The target is a protein annotated as a member of the peroxiredoxin family. Its binding site is a largely hydrophobic patch of helix and strand, bordered by polar and charged side chains, and the binder is a helical miniprotein of 92 residues. All structures and binding changes described here come from computation, not from laboratory measurement.

Target sequence: MAETIVICKEGTVNSYLSALIIAANSKKGGEDIAVVFVQEGLAALVDKKFRYDPGLESYAADIEKNAAEMGVPSDPLELIKMASSAGVPLYACHAWMKLLGGKPPRFDVPEGLQKLELPDFLKELSSAKKVITL

Starting binder sequence: NQQFNTIVDLLEEFFFFLIYFIDYDDDDDDDDDDEEYEKQLDLLEKKLDILRKEAQKGDDNNEKDQEKFKRLFDDFTDEFAKVYEKVEKKYQ

A model of the two together, with the target as the first chain:
């Protein structure tokens, strides 16, 4: 069970960058951290279509260039692979999978994520020392 | 206070999902199950109200407040899991 839970609910490139860079670097530093994707944060991974927040759209090219210069992917799917390779547990909220795709969901758990049932999600939240929502 | 409120926001969302899943069942449900679910949902709602009140007055950085919130949270979580498992078995 992780001490820090990052809940990624926005399906924006900037949110994935923040959540997954922080989680991967924290995990490499020995932190007990996991990421759970809900709402638009899950839907965008299912659709493989991502946006920037409107206030960042004019910076998108600069963000992507500067991330590449830092050795960090800006593509959320590549960020998922990076965080997974660093050993970060990544979860898809199963309730949101049902809301988005029916019962049972018409799509699979996005690559690199594990399904997380609501009772298990509650256990993670109960055990966590920090909960961060992005 | 902010972290406690964030957690309660999530629990309210999860409570809504539980209600949604129960209502999604078709008319083949037993009447006894319906009354039991109503009692369980009422209990969960009361526990959630207590959690919200503690989240609003508690200090996220105070160890005693953290411990009290965790006890109330675990109490809610245990009951939620029982109801959720029953709903999942019936639907599956």
């Amino acid at each position: 069970m992780a001490e820090t839970i990052v809940i990624c609910k926005e399906g924006t490139v900037n949110s994935y960058l923040s959540a997954l860079i922080i989680a991967a670097n924290s995990k490499k530093g020995g932190e007990d951290i996991a990421v759970v994707f809900v709402q638009e944060g899950l839907a965008a991974l299912v659709d493989k279509k991502f946006r920037y927040d409107p206030g960042l759209e004019s910076y998108a090219a600069d963000i992507e260039k500067n991330a590449a210069e830092m050795g960090v992917p800006s593509d959320p799917l590549e960020l998922i692979k990076m965080a997974s390779s660093a050993g970060v547990p990544l979860y898809a909220c199963h309730a949101w999978m049902k809301l988005l795709g029916g019962k049972p969901p018409r799509f699979d758990v996005p690559e690199g994520l594990q399904k997380l049932e609501l009772p298990d999600f509650l256990k993670e939240l109960s055990s966590a020392k920090k909960v961060i929502t992005l | 206070n902010q972290q406690f409120n964030t957690i309660v926001d999530l629990l309210e969302e999860f409570f809504f999902f539980l209600i949604y899943f129960i209502d999604y069942d078709d008319d083949d449900d037993d009447d006894d199950d319906d009354e039991e679910y109503e009692k369980q949902l009422d209990l969960l709602e009361k526990k959630l109200d207590i959690l919200r009140k503690e989240a609003q007055k508690g200090d996220d950085n105070n160890e005693k407040d953290q411990e009290k919130f965790k006890r109330l949270f675990d109490d809610f979580t245990d009951e939620f899991a029982k109801v959720y498992e029953k709903v999942e078995k019936k639907y599956q």

The binder meets the target with its first and third helices, chiefly over target residues A95, W96, L99, L118, L122 and L125. Each round makes one or two replacements in the best design so far and is compared with that design.

Round 1 combines D74E and Q92V, which are predicted to be tolerated, without gain. In the third helix, D74 forms a hydrogen bond to target S126, whereas the longer glutamate only grazes it. Position 92 has no steady contact in either form. That hydrogen bond seems dispensable, and the starting design stays.

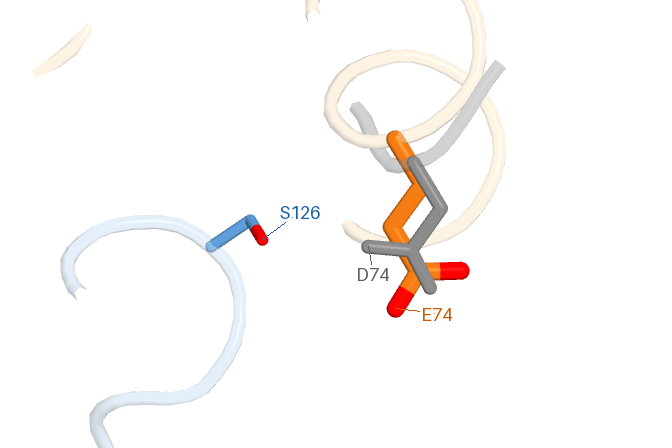
D74E near target S126, with the old side chain gray, the new one orange and target residues blue. Here and below, any dashes link polar atoms that lie close in one sampled model; the text goes by what most predictions agree on, which may be fewer bonds.

Round 2 tries T6L and Y84E, and the pair is predicted to destabilize the complex. Binder T6 only brushes target T133, but Y84 covers target L118 and P119 and hydrogen-bonds to E117. Exchanging its ring for a negative charge beside E117 is a plausible cause, although the variant has no reliable pose and T6L may contribute.

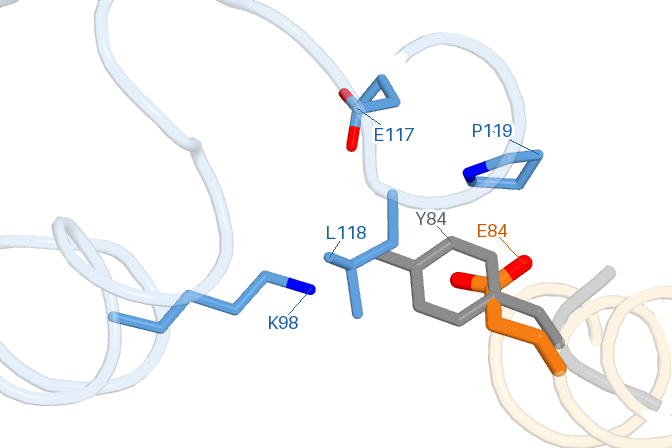
Y84E with target K98, E117, L118 and P119.

In round 3, F17W and F73N are predicted to leave stability about unchanged. Tryptophan keeps the first helix's contacts with target A95 and L99 and reaches K98, but loses W96 and L118. Asparagine, in the third helix, keeps target S126 and gives up L122 and L125. The effects could be small or could cancel, and neither replacement is kept.

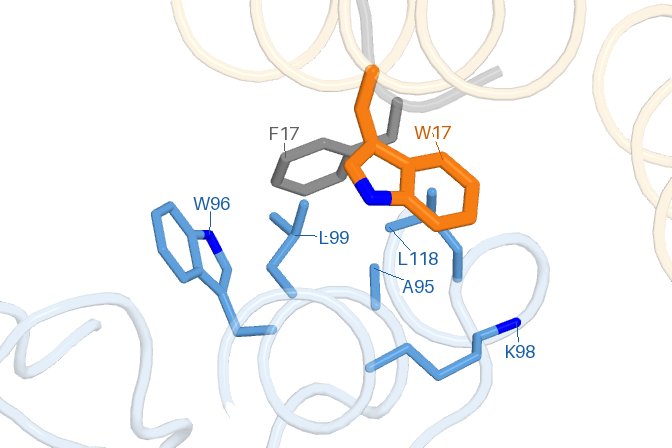
F17W with target A95, W96, K98, L99 and L118.

Round 4 pairs Y84H with Y91V, a combination predicted to be tolerated but no better. Histidine retains target P119 while losing L118 and the hydrogen bond to E117, and valine, in a binder loop, makes closer contact with target K103. A smaller ring seems acceptable at position 84, at least in this pairing.

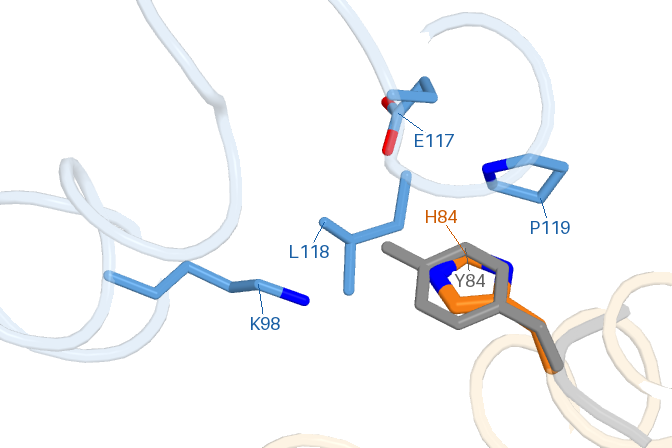
Y84H with target K98, E117, L118 and P119.

Round 5 makes the single replacement F17I, which is predicted to stabilize the complex greatly. Phenylalanine touches target A95, W96, L99 and L118. Isoleucine touches only W96 and L99, while binder F21 gains contact with L99. The contacts alone do not explain so large a gain, but a compact aliphatic group may let the first helix sit better than a bulky ring does. This becomes the best design so far.

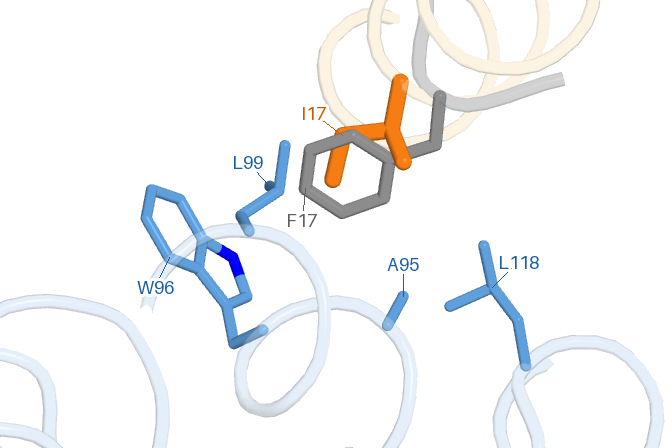
F17I with target A95, W96, L99 and L118.

In round 6, F73Q is predicted to be advantageous. The phenylalanine rests against target L125 and S126. Glutamine preserves the S126 contact and hydrogen-bonds to the backbone of L125, although binder K70 loses its bond to the backbone of S126. An amide probably suits this edge of the patch if it can reach the backbone, a bond the shorter asparagine of round 3 does not make. Q73 is carried forward.

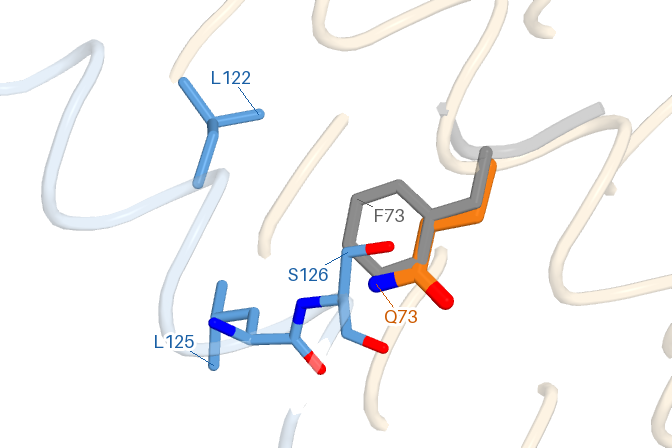
F73Q with target L122, L125 and S126.

Round 7 tests K70E, which is predicted to be damaging. Lysine and glutamate both barely reach target S126, so direct contacts do not account for the loss. The charge reversal may be unfavorable in an already acidic binder, and K70 stays.

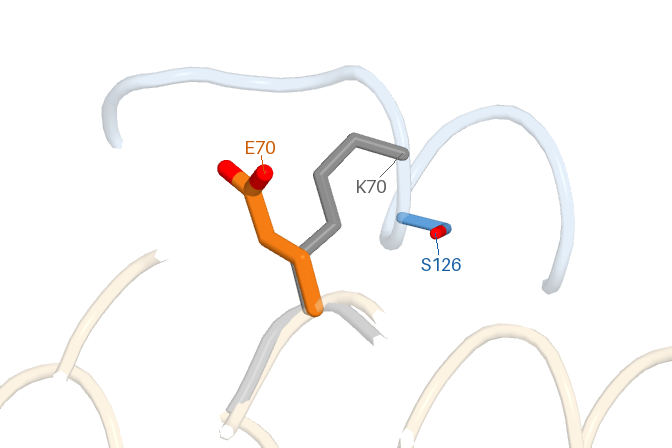
K70E near target S126.

The replacement in round 8, D25A, is predicted to be neutral. It removes a salt bridge between the first helix and target K103. Exposed ion pairs often contribute little because water competes for both charges, which may apply here. D25 is retained.

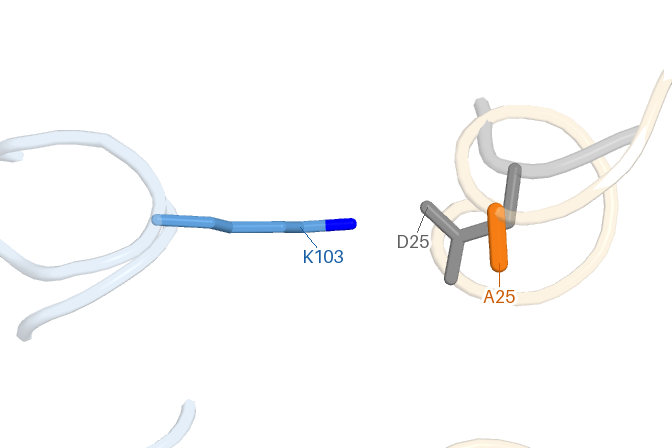
D25A near target K103.

Round 9 introduces F14R and Q73W, which together are predicted to destabilize the complex severely. Binder F14 lies among target L118, F121, L122 and L125, where a charge would be costly to bury. Tryptophan also removes the amide that bonds to the backbone of target L125. Either could be responsible, and no dependable pose is available to tell them apart.

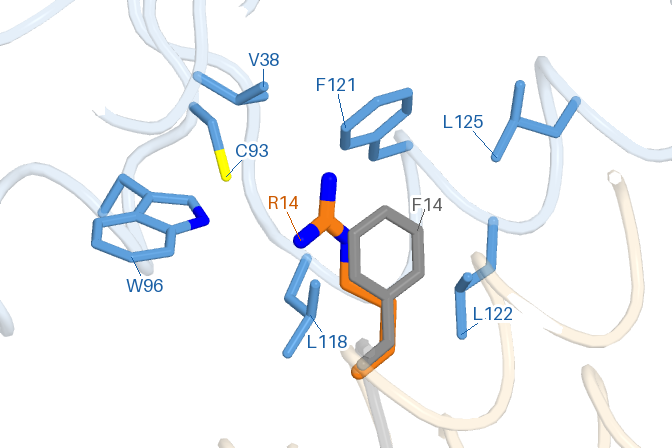
F14R with target W96, L118, F121, L122 and L125.

In round 10, L10R with F80I is predicted to be very damaging. Binder L10 contacts the target's I7 and L125; arginine keeps I7 and hydrogen-bonds to T133, but loses L125. In the third helix, F80 covers target L118 and L122, while isoleucine reaches only L122. Binder L11 also loses L122. New contacts near the binder's N-terminus apparently cannot offset this thinner hydrophobic cover.

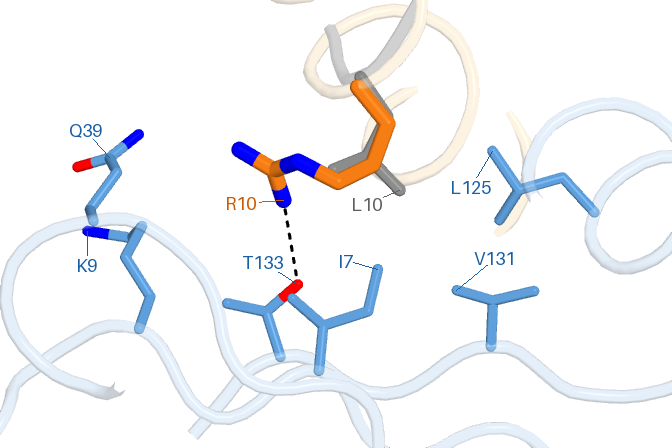
L10R with target I7, L125, V131 and T133.

Round 11 brings F14P and Y24K, which are predicted to be tolerated. Proline still touches target L118 and L122, though not F121 or L125, and lysine gives up the tyrosine's contact with target K103. Since proline usually strains a helix, the result suggests that the large ring at position 14 is not essential. With no gain, neither is adopted.

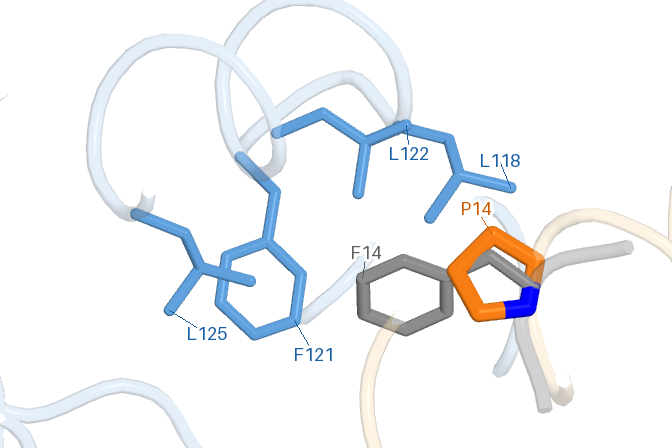
F14P with target L118, F121, L122 and L125.

Round 12 combines E13R and F21L, and the model predicts that they destabilize the complex. Binder E13 hydrogen-bonds to target Q39 and W96, whereas arginine finds no steady partner. F21 lies against target A95, K98 and L99, whereas leucine merely skims K103. Both positions lose their interactions, so the cost cannot be assigned to one.

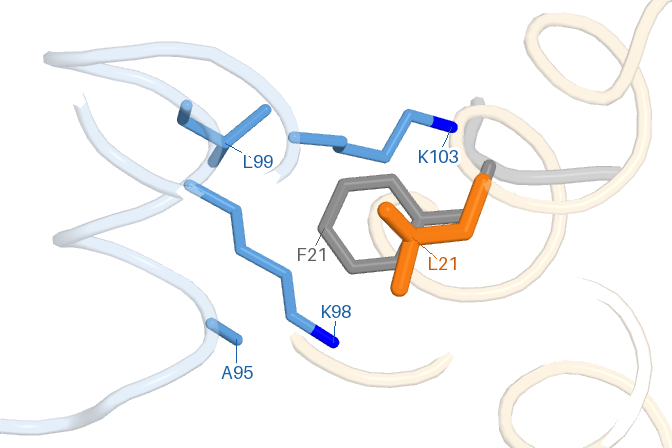
F21L with target A95, K98, L99 and K103.

Round 13 makes L10R alone, and it is predicted to be damaging. Arginine again keeps the target's I7 and loses L125, this time without bonding to T133. This hydrophobic spot appears to prefer leucine to a charged group. The loss is smaller than in round 10, which implies that F80I adds a penalty there.

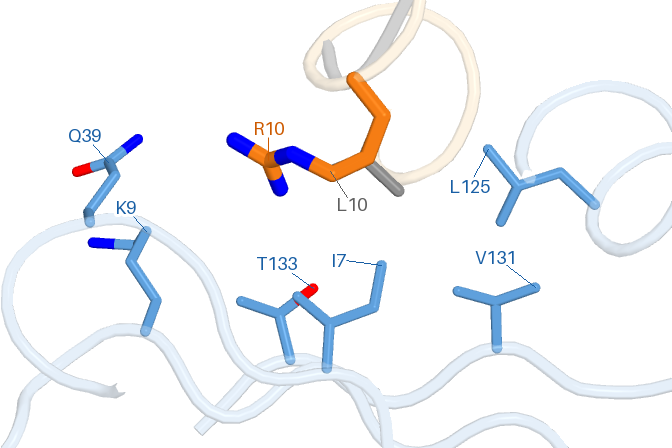
L10R with target I7, L125, V131 and T133.

In round 14, F14A and D28E are predicted to stabilize the complex. Alanine keeps target L118 and L122 and releases F121 and L125. Elsewhere, binder I17 gains target L118, F80 gains P119, and E88 forms a salt bridge with K103. Loop position 28 has no steady contact before or after. A small, helix-friendly residue at position 14 may let its neighbors settle closer, although the two replacements are not tested separately. Both enter the best design so far.

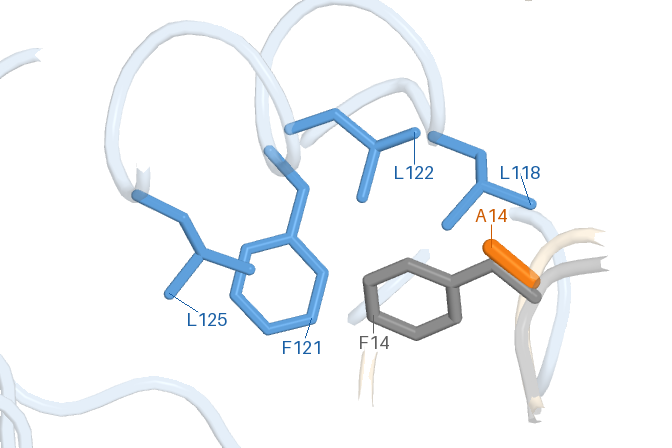
F14A with target L118, F121, L122 and L125.

Round 15 tries I7L and Y84W in the binder, with no appreciable change in stability predicted. Leucine makes fuller contact with target V131. Tryptophan keeps target L118 and P119 and adds A95, but lacks the hydrogen bond that Y84 now makes to K98. Binder F21 loses A95 and F80 loses P119, so gains and losses may balance. Neither replacement is kept.

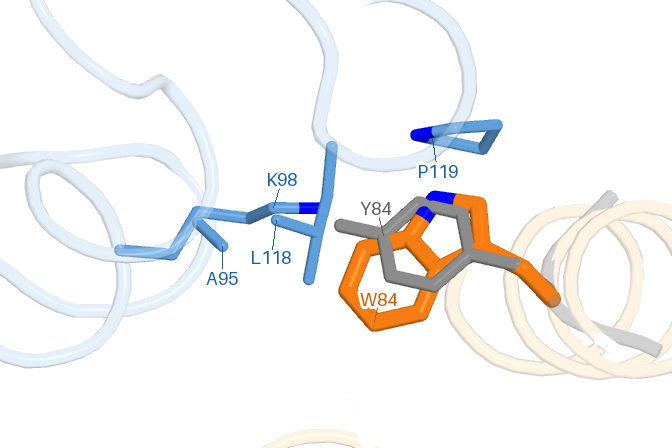
Y84W with target A95, K98, L118 and P119.

In round 16, I19T is predicted to be tolerated. Although it lies in the first helix, position 19 has no steady target contact with either side chain. The contacts of binder F80 with target P119 and of E88 with K103 lapse, suggesting that they matter little. I19 stays.

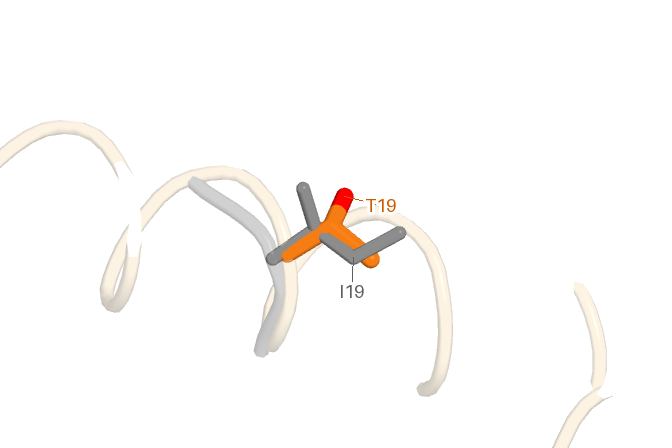
I19T, with no target residue close enough to be drawn.

Round 17 tests I50A, which is predicted to have little effect. The position lies in the second helix, and neither residue engages the target. The same contacts with target P119 and K103 lapse, again without evident cost, and the replacement is not adopted.

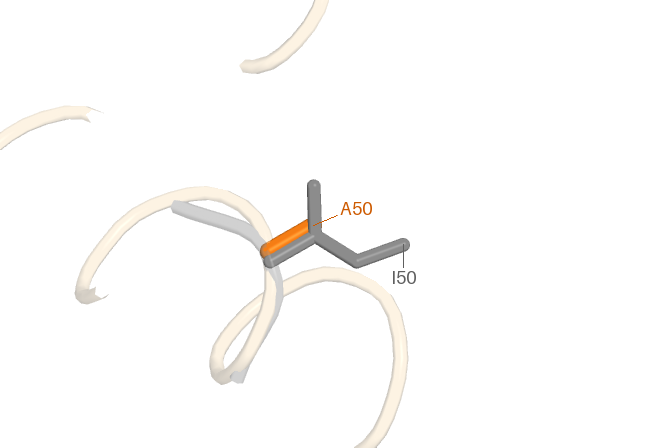
I50A, with no target residue close enough to be drawn.

The best design overall is that of round 14, carrying F14A, F17I, D28E and F73Q. Its modelled interface is confident, and the complex is predicted to be far more stable than the starting one.

Final binder sequence: NQQFNTIVDLLEEAFFILIYFIDYDDDEDDDDDDEEYEKQLDLLEKKLDILRKEAQKGDDNNEKDQEKFKRLQDDFTDEFAKVYEKVEKKYQ

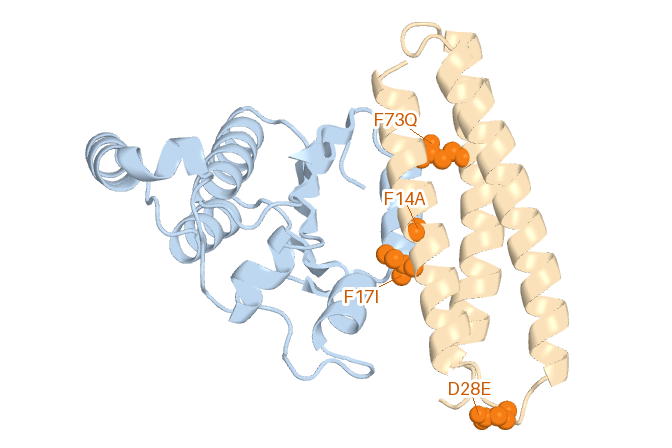
The final complex, with the target pale blue, the binder pale orange and the side chains that differ from the start as orange spheres.

For this target, the predictions favor a hydrophobic binding face whose side chains fit the surface without excess bulk. On the binder's first helix, they favor leucine at position 10 against target I7 and L125, a small nonpolar residue at 14 against L118 and L122, and, most clearly, isoleucine at 17 against W96 and L99. Paired replacements also support keeping F21 over target A95, K98 and L99, F80 over L118 and L122, and a ring at 84 beside P119.

Around this patch, the predictions favor glutamine at binder position 73 to bond with the backbone of target L125, lysine at 70 and, less certainly, glutamate at 13 facing target Q39 and W96. The salt bridges to target K103 appear optional. Arginine at binder position 10 and glutamate at 70 are disfavored on their own. Arginine at 13 or 14, leucine at 21, tryptophan at 73, isoleucine at 80 and glutamate at 84 also warrant caution, though each is tested only alongside another replacement.